# Designing a minibinder against a DUF2470 domain-containing protein

The target is a DUF2470 domain-containing protein from Microbacteriaceae.

Target sequence: MTAFEPDVVAAILSHMNNDHPDDNLVIVRAFGAPDAERAAMVDLDTVGGTWTAWLVPEDETVQVVIPWPAGTIATRGEVRREIVALYDAASSALGLPARDHVG

Starting binder sequence: GPAEERRRMLGFYYRLFLELREQYRASRSPRKKRYLAAVFAIHVNAVAKDHPEEAERALEVLARDPEAFLPLWERILRRLIREV

Predicted complex (target, then binder):
Amino acid sequence: MTAFEPDVVAAILSHMNNDHPDDNLVIVRAFGAPDAERAAMVDLDTVGGTWTAWLVPEDETVQVVIPWPAGTIATRGEVRREIVALYDAASSALGLPARDHVG
Amino acid sequence: GPAEERRRMLGFYYRLFLELREQYRASRSPRKKRYLAAVFAIHVNAVAKDHPEEAERALEVLARDPEAFLPLWERILRRLIREV
């Protein structure tokens, strides 16, 4: 097992948190924190991602660890694909309408 | 194709269930347990939408006795994976 390079992880986390904060929320609501008000992605590796979810009405947080849909992965390109797959699965599980994917 | 996509989706929900089950069993917090039960309900509806009577029965067990739900849902997931 290997972790990804720290700069790669940081870039992906920054992209998810700055450009796709609502996607983080959908993902955590479906897979670990249905009452979350806000979420941020805080780590990832070859087996999955980790999110922090902020709960209503408290300031309390929980971590939500979610495996990649494909299982263990190896490359940066696979991480992007798996995050899209997580969003799609989460959106479907919550009954949300389909949307175009813009990367 | 569709069978490979279904197999991948079921595999994902199975691996996620194993993780969430362990969190459920380890927790001593009634709030955390209710939280996880809500997640399980979402997953039953997502995974078993083509088996509405089976989904309804699983959700009844979940509401009444989440500890009994855990082995029941594992059996259902294993069966659905086998049937792909």
């Amino acid at each position: 097992m290997t972790a990804f390079e720290p700069d790669v992880v940081a870039a992906i986390l920054s992209h998810m948190n700055n450009d796709h904060p609502d996607d983080n929320l959908v993902i955590v609501r479906a897979f670990g924190a249905p009452d979350a008000e806000r979420a941020a992605m805080v780590d990832l590796d070859t087996v999955g991602g980790t999110w922090t979810a902020w709960l209503v009405p408290e300031d309390e947080t929980v971590q939500v660890v979610i495996p990649w849909p494909a299982g263990t992965i190896a490359t940066r390109g696979e991480v992007r694909r798996e995050i899209v797959a997580l969003y799609d699965a989460a959106s479907s599980a919550l009954g949300l309408p389909a949307r175009d994917h813009v990367g | 194709g569709p069978a490979e996509e279904r197999r991948r989706m079921l595999g994902f929900y199975y691996r996620l269930f194993l993780e969430l089950r362990e969190q459920y069993r380890a927790s001593r917090s009634p709030r955390k347990k209710r939280y996880l039960a809500a997640v399980f309900a979402i997953h039953v509806n997502a995974v078993a939408k083509d088996h509405p009577e089976e989904a309804e029965r699983a959700l009844e067990v979940l509401a009444r006795d989440p500890e009994a739900f855990l082995p029941l849902w594992e059996r259902i997931l294993r069966r659905l994976i086998r049937e792909v």

All structures and binding effects here are model predictions, and none is an experimental finding.

## 1. Does Ala38Arg bind more or less avidly than the starting design?

More avidly, the model predicts. Ala38, in the binder's second helix, only grazes Pro34 in a target loop. Arginine lies against that proline and forms a salt bridge with the target's Asp35. The binder's Tyr35 loses contact with target Ala33, but a long side chain with a charged tip seems well suited to a proline followed by an acid. This mutant becomes the current lead.

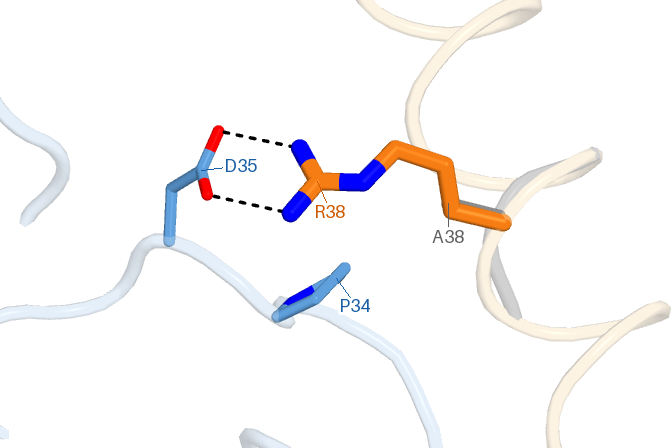
Ala38Arg beside target Pro34 and Asp35, with the old side chain gray, the new one orange and target residues blue. Throughout, dashed lines are the polar contacts of just the one model drawn; the text follows the consensus of the predictions, so the two can differ.

## 2. Is binding preserved, improved or reduced by Phe12Trp?

Predicted binding is sharply reduced. Phe12, in the binder's first helix, nestles among the target's Phe31, Ile66, Pro67, Pro69 and Leu86. Tryptophan keeps four of these partners, reaches Ala89 and hydrogen-bonds to the Pro67 backbone, but loses Ile66. Elsewhere, the binder's Arg31 trades its salt bridge with target Glu58 for a contact with Glu60. The larger ring probably fits this hydrophobic pocket less well, so the lead keeps Phe12.

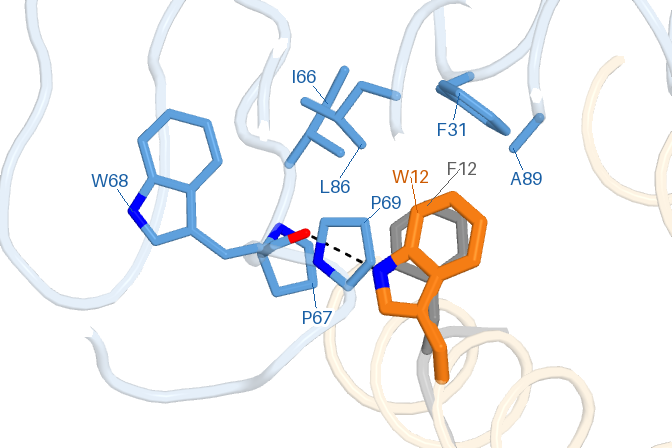
Phe12Trp among target Phe31, Ile66, Pro67, Pro69, Leu86 and Ala89.

## 3. Would I regret ordering Ile42Arg?

Probably, since computed binding gets much worse. Ile42, in the binder's second helix, covers Ala93 and Leu94 on a target helix. Arginine keeps Leu94 and hydrogen-bonds to the backbone of target Arg29, but gives up Ala93.

The binder's Ala46 also loses Ala93 and its Arg31 loses the bridge to target Glu58, although its Arg15 gains a contact with target Pro67. A hydrogen bond appears to be poor compensation for uncovering a nonpolar patch, and Ile42 stays.

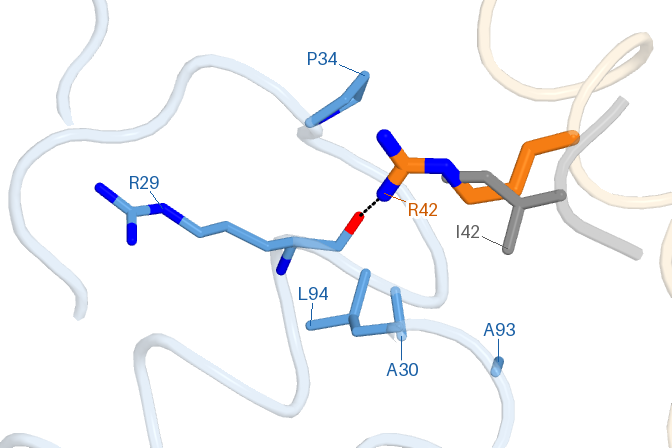
Ile42Arg with target Arg29, Ala93 and Leu94.

## 4. Does binding rise after Tyr13Leu?

No, it is predicted to fall steeply. Tyr13, in the binder's first helix, rests against the target's Phe31, whereas leucine makes no lasting contact with the target. The binder's Arg8 also ends up near target Arg81, bringing like charges together. Hydrophobicity alone seems insufficient here, and the reach of the aromatic ring may be what counts. The lead retains tyrosine.

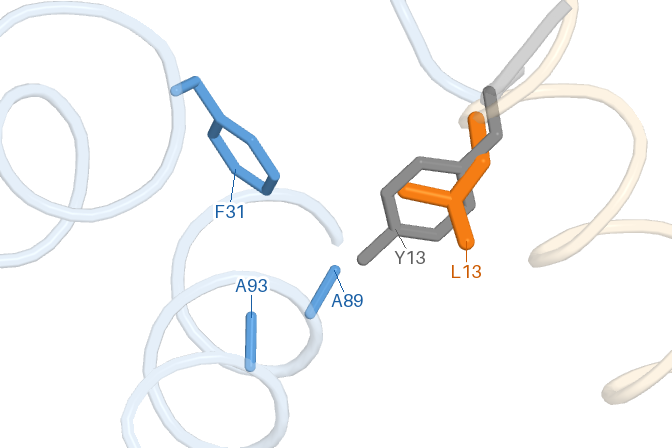
Tyr13Leu near target Phe31, Ala89 and Ala93.

## 5. True or false: Arg38Phe binds less tightly than the current lead?

True, and by a wide margin in the prediction. The binder's Arg38 contacts target Pro34 and pairs with Asp35. With phenylalanine, the model cannot place the binder reliably, so there are no new contacts to interpret. A rigid, uncharged ring cannot form the salt bridge and may be awkward beside an acidic loop residue. Arg38 remains.

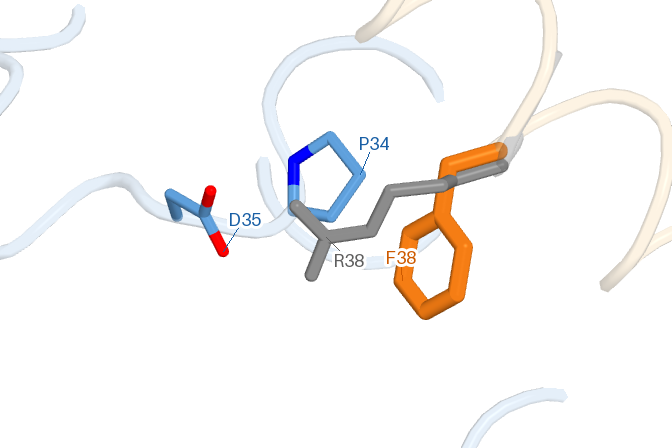
Arg38Phe next to target Pro34 and Asp35.

## 6. Does Glu19Val bind more or less avidly than the current lead?

It is predicted to bind more avidly. Position 19, in the binder's first helix, only brushes Val65 on a target strand, whether it holds glutamate or valine. The one contact change is the loss of the salt bridge between binder Arg31 and target Glu58, so the contacts do not explain the gain. Removing a charge beside a nonpolar surface may help. Val19 joins Arg38 in the lead.

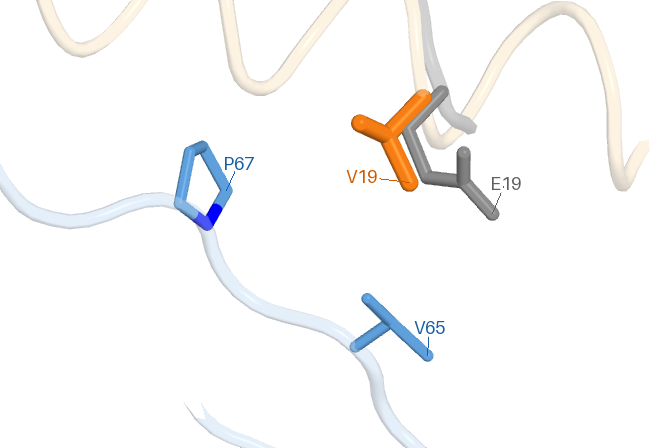
Glu19Val near target Val65 and Pro67.

## 7. Does Phe12Tyr preserve, improve or reduce binding?

It greatly reduces modelled binding. The binder's Phe12 sits in the pocket lined by target Phe31, Ile66, Pro67, Pro69 and Leu86, while the tyrosine mutant yields no dependable binding arrangement. Tyrosine adds only a hydroxyl, but burying that group without a partner is costly, and there may be no room for it. Like tryptophan, it is larger and more polar than phenylalanine, which the lead keeps.

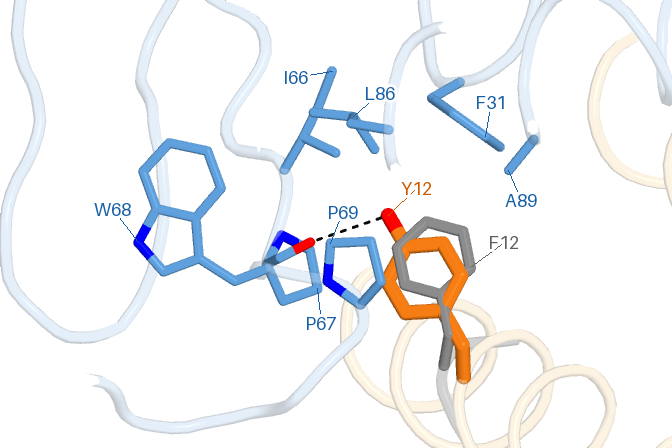
Phe12Tyr among target Phe31, Ile66, Pro67, Pro69 and Leu86.

## 8. Is Val19Leu a mutant I would regret ordering?

No, it improves predicted binding. Where the binder's Val19 hardly reaches target Val65, leucine settles against both Val65 and Pro67. The binder's Ile42 also picks up contact with target Leu94. Leucine's extra length plausibly closes the gap to this nonpolar strand, and it generally suits a helix better than valine does. The lead now carries Leu19 and Arg38.

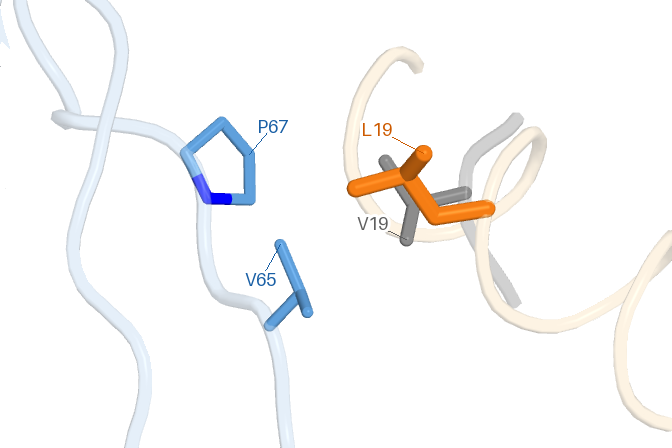
Val19Leu beside target Val65 and Pro67.

## 9. With Leu19 in place, does Phe12Trp raise binding?

No, computed binding falls a long way. As before, the binder's tryptophan gains target Ala89 and a hydrogen bond to the Pro67 backbone while losing Ile66, and binder Arg31 gains a contact with target Glu60. No salt bridge is lost this time, which points more firmly to the fit of the ring itself as the problem. Phe12 stays.

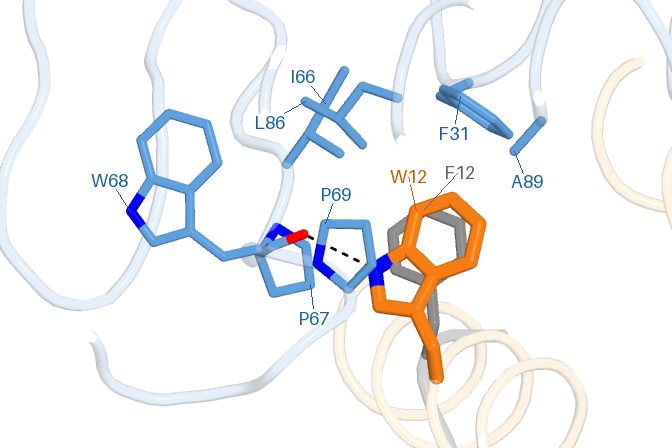
Phe12Trp with target Phe31, Ile66, Pro67, Pro69, Leu86 and Ala89.

## 10. True or false: Leu20Phe weakens binding relative to the current lead?

True, it is expected to bind far less tightly. Leu20, in the binder's first helix, sits just at the edge of target Phe31. Phenylalanine makes fuller contact with that ring, and binder Arg8 gains a salt bridge with target Glu82. However, the binder's Leu19 loses target Pro67. The added bulk may shift the helix and spoil the neighboring fit, so the lead keeps Leu20.

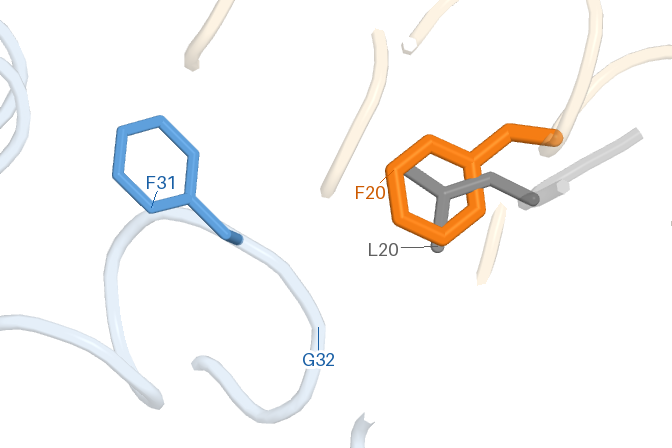
Leu20Phe near target Phe31 and Gly32.

## 11. Is Leu19Phe a more or less avid binder than the current lead?

Much less avid, according to the model. Leucine and phenylalanine at this binder position both contact target Val65 and Pro67, so the contacts leave the drop unexplained. Shape is one possibility: valine seems too short and a flat ring too bulky, with leucine fitting between them. Leu19 is retained.

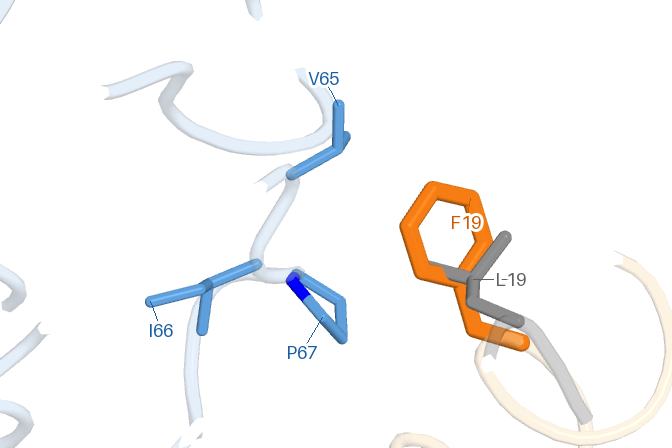
Leu19Phe alongside target Val65, Ile66 and Pro67.

## 12. Is binding preserved, improved or reduced following Arg31Met?

Predicted binding is roughly preserved. In the current lead, Arg31 of the binder's second helix forms salt bridges with target Glu58 and Glu60 and hydrogen-bonds to the Val56 backbone. Methionine loses all of these and only skims Glu60. Such charge pairs may contribute little overall because water competes for the same groups. With no clear gain, the lead keeps Arg31.

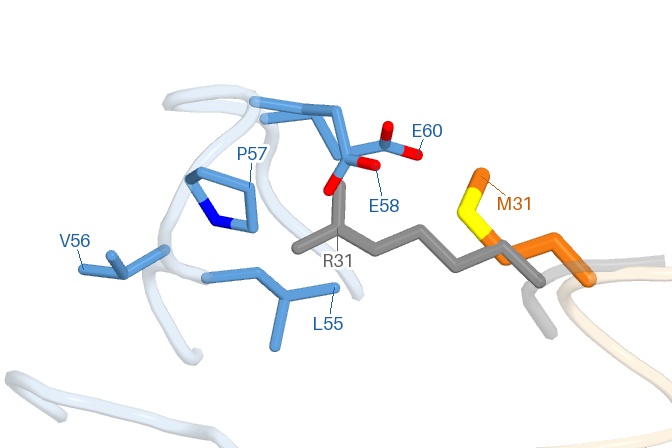
Arg31Met near target Val56, Glu58 and Glu60.

## 13. Would ordering Arg38Gly be a cause for regret?

Probably, as modelled binding gets worse. Glycine removes the binder's salt bridge to target Asp35 and leaves only a faint contact with Pro34, while binder Arg31 gains a contact with target Glu60. Glycine also tends to destabilize helices. Alanine, phenylalanine and glycine all trail arginine here, suggesting that its combination of reach and charge matters. Arg38 stays.

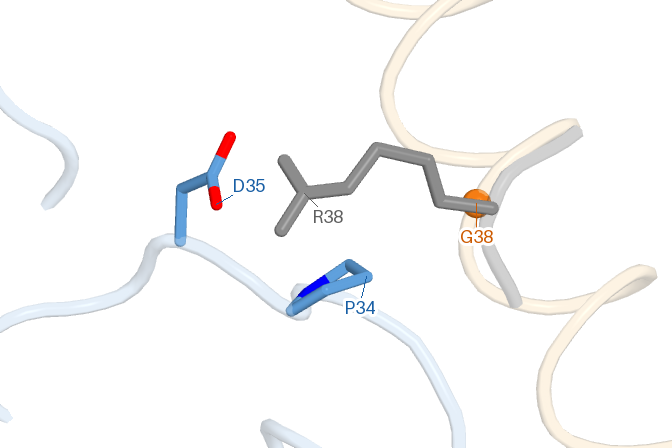
Arg38Gly beside target Pro34 and Asp35.

## 14. Does binding go up with Ala46Val?

No, the prediction is that it falls. Ala46, in the binder's second helix, meets target Ala93. Valine keeps that contact, but one turn away the binder's Ile42 loses target Leu94. The branched side chain may hold the two helices slightly apart where a methyl group lets them close. The lead keeps alanine.

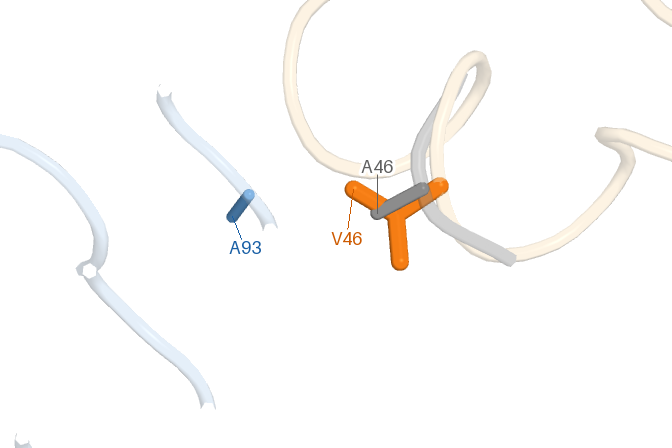
Ala46Val facing target Ala93.

## 15. True or false: Leu16Glu binds less tightly than the current lead?

True, predicted binding is far weaker. Leu16, in the binder's first helix, lies against target Phe31 and Pro67. With glutamate there, the model finds no trustworthy arrangement of the complex. The likely cause is the cost of stripping water from a carboxylate between two nonpolar rings. Leu16 remains.

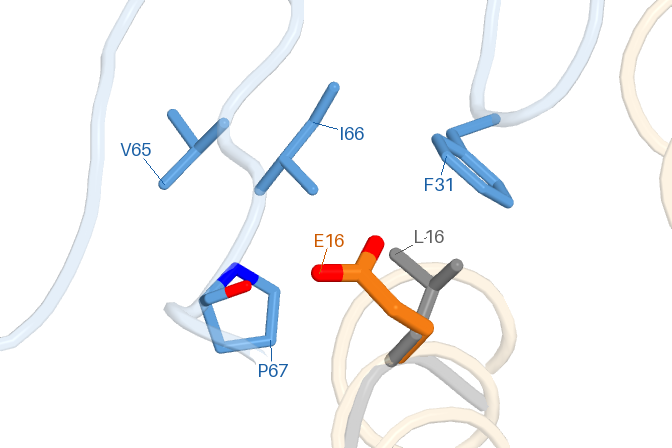
Leu16Glu, laid onto the lead's pose, with target Phe31, Val65, Ile66 and Pro67.

## 16. Does Tyr35Arg bind more or less avidly than the current lead?

More avidly, in the model. Tyr35, in the binder's second helix, lies across target Gly32, Ala33, Pro34 and Leu55. Arginine keeps Pro34 and Leu55, loses Ala33 and hydrogen-bonds to the Gly32 backbone. The binder's Ile42 also gains contact with target Pro34. Arginine's aliphatic stem probably replaces much of the ring's packing while its tip satisfies a loop carbonyl. The substitution is carried forward.

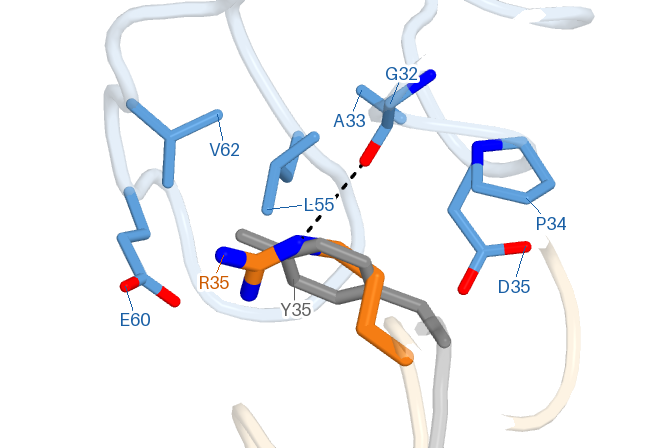
Tyr35Arg with target Gly32, Ala33, Pro34, Asp35 and Leu55.

## What does this target want from a binder?

The best design is Glu19Leu/Tyr35Arg/Ala38Arg. It is predicted to bind far better than the starting design, and its interface is modelled with confidence.

Final binder sequence: GPAEERRRMLGFYYRLFLLLREQYRASRSPRKKRRLARVFAIHVNAVAKDHPEEAERALEVLARDPEAFLPLWERILRRLIREV

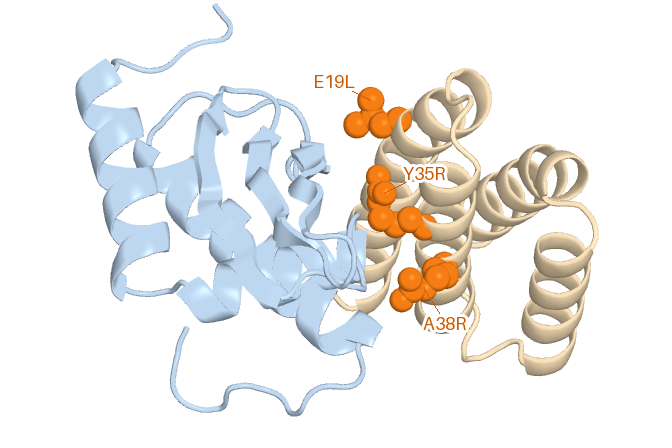
The final complex, with the target pale blue, the binder pale orange and the side chains that differ from the start as orange spheres.

On the binder's first helix, the predictions favor a closely fitted, largely nonpolar face around target Phe31 and Pro67. That means phenylalanine in the pocket at 12, tyrosine at 13 and leucine at 16, 19 and 20. The binder's Arg15 adds hydrogen bonds to the backbone of target Trp68 and Pro69, though it was never varied.

On the second helix, they favor arginine at 35 and 38, where long side chains can lie along target Pro34 and reach the Gly32 backbone and Asp35, respectively. Target Ala93 and Leu94 suit a hydrophobic Ile42 and a small Ala46. The binder's Val39 and His43, also untested, both contact target Phe31, with His43 hydrogen-bonding to the Ala30 backbone. The salt bridges of binder Arg31 appear dispensable.

The predictions disfavor charge at binder positions 16 and 42, extra bulk at 12, 20 and 46, a ring at 19, and giving up either Tyr13 or Arg38. A new contact or hydrogen bond seems to help only when the surrounding fit survives.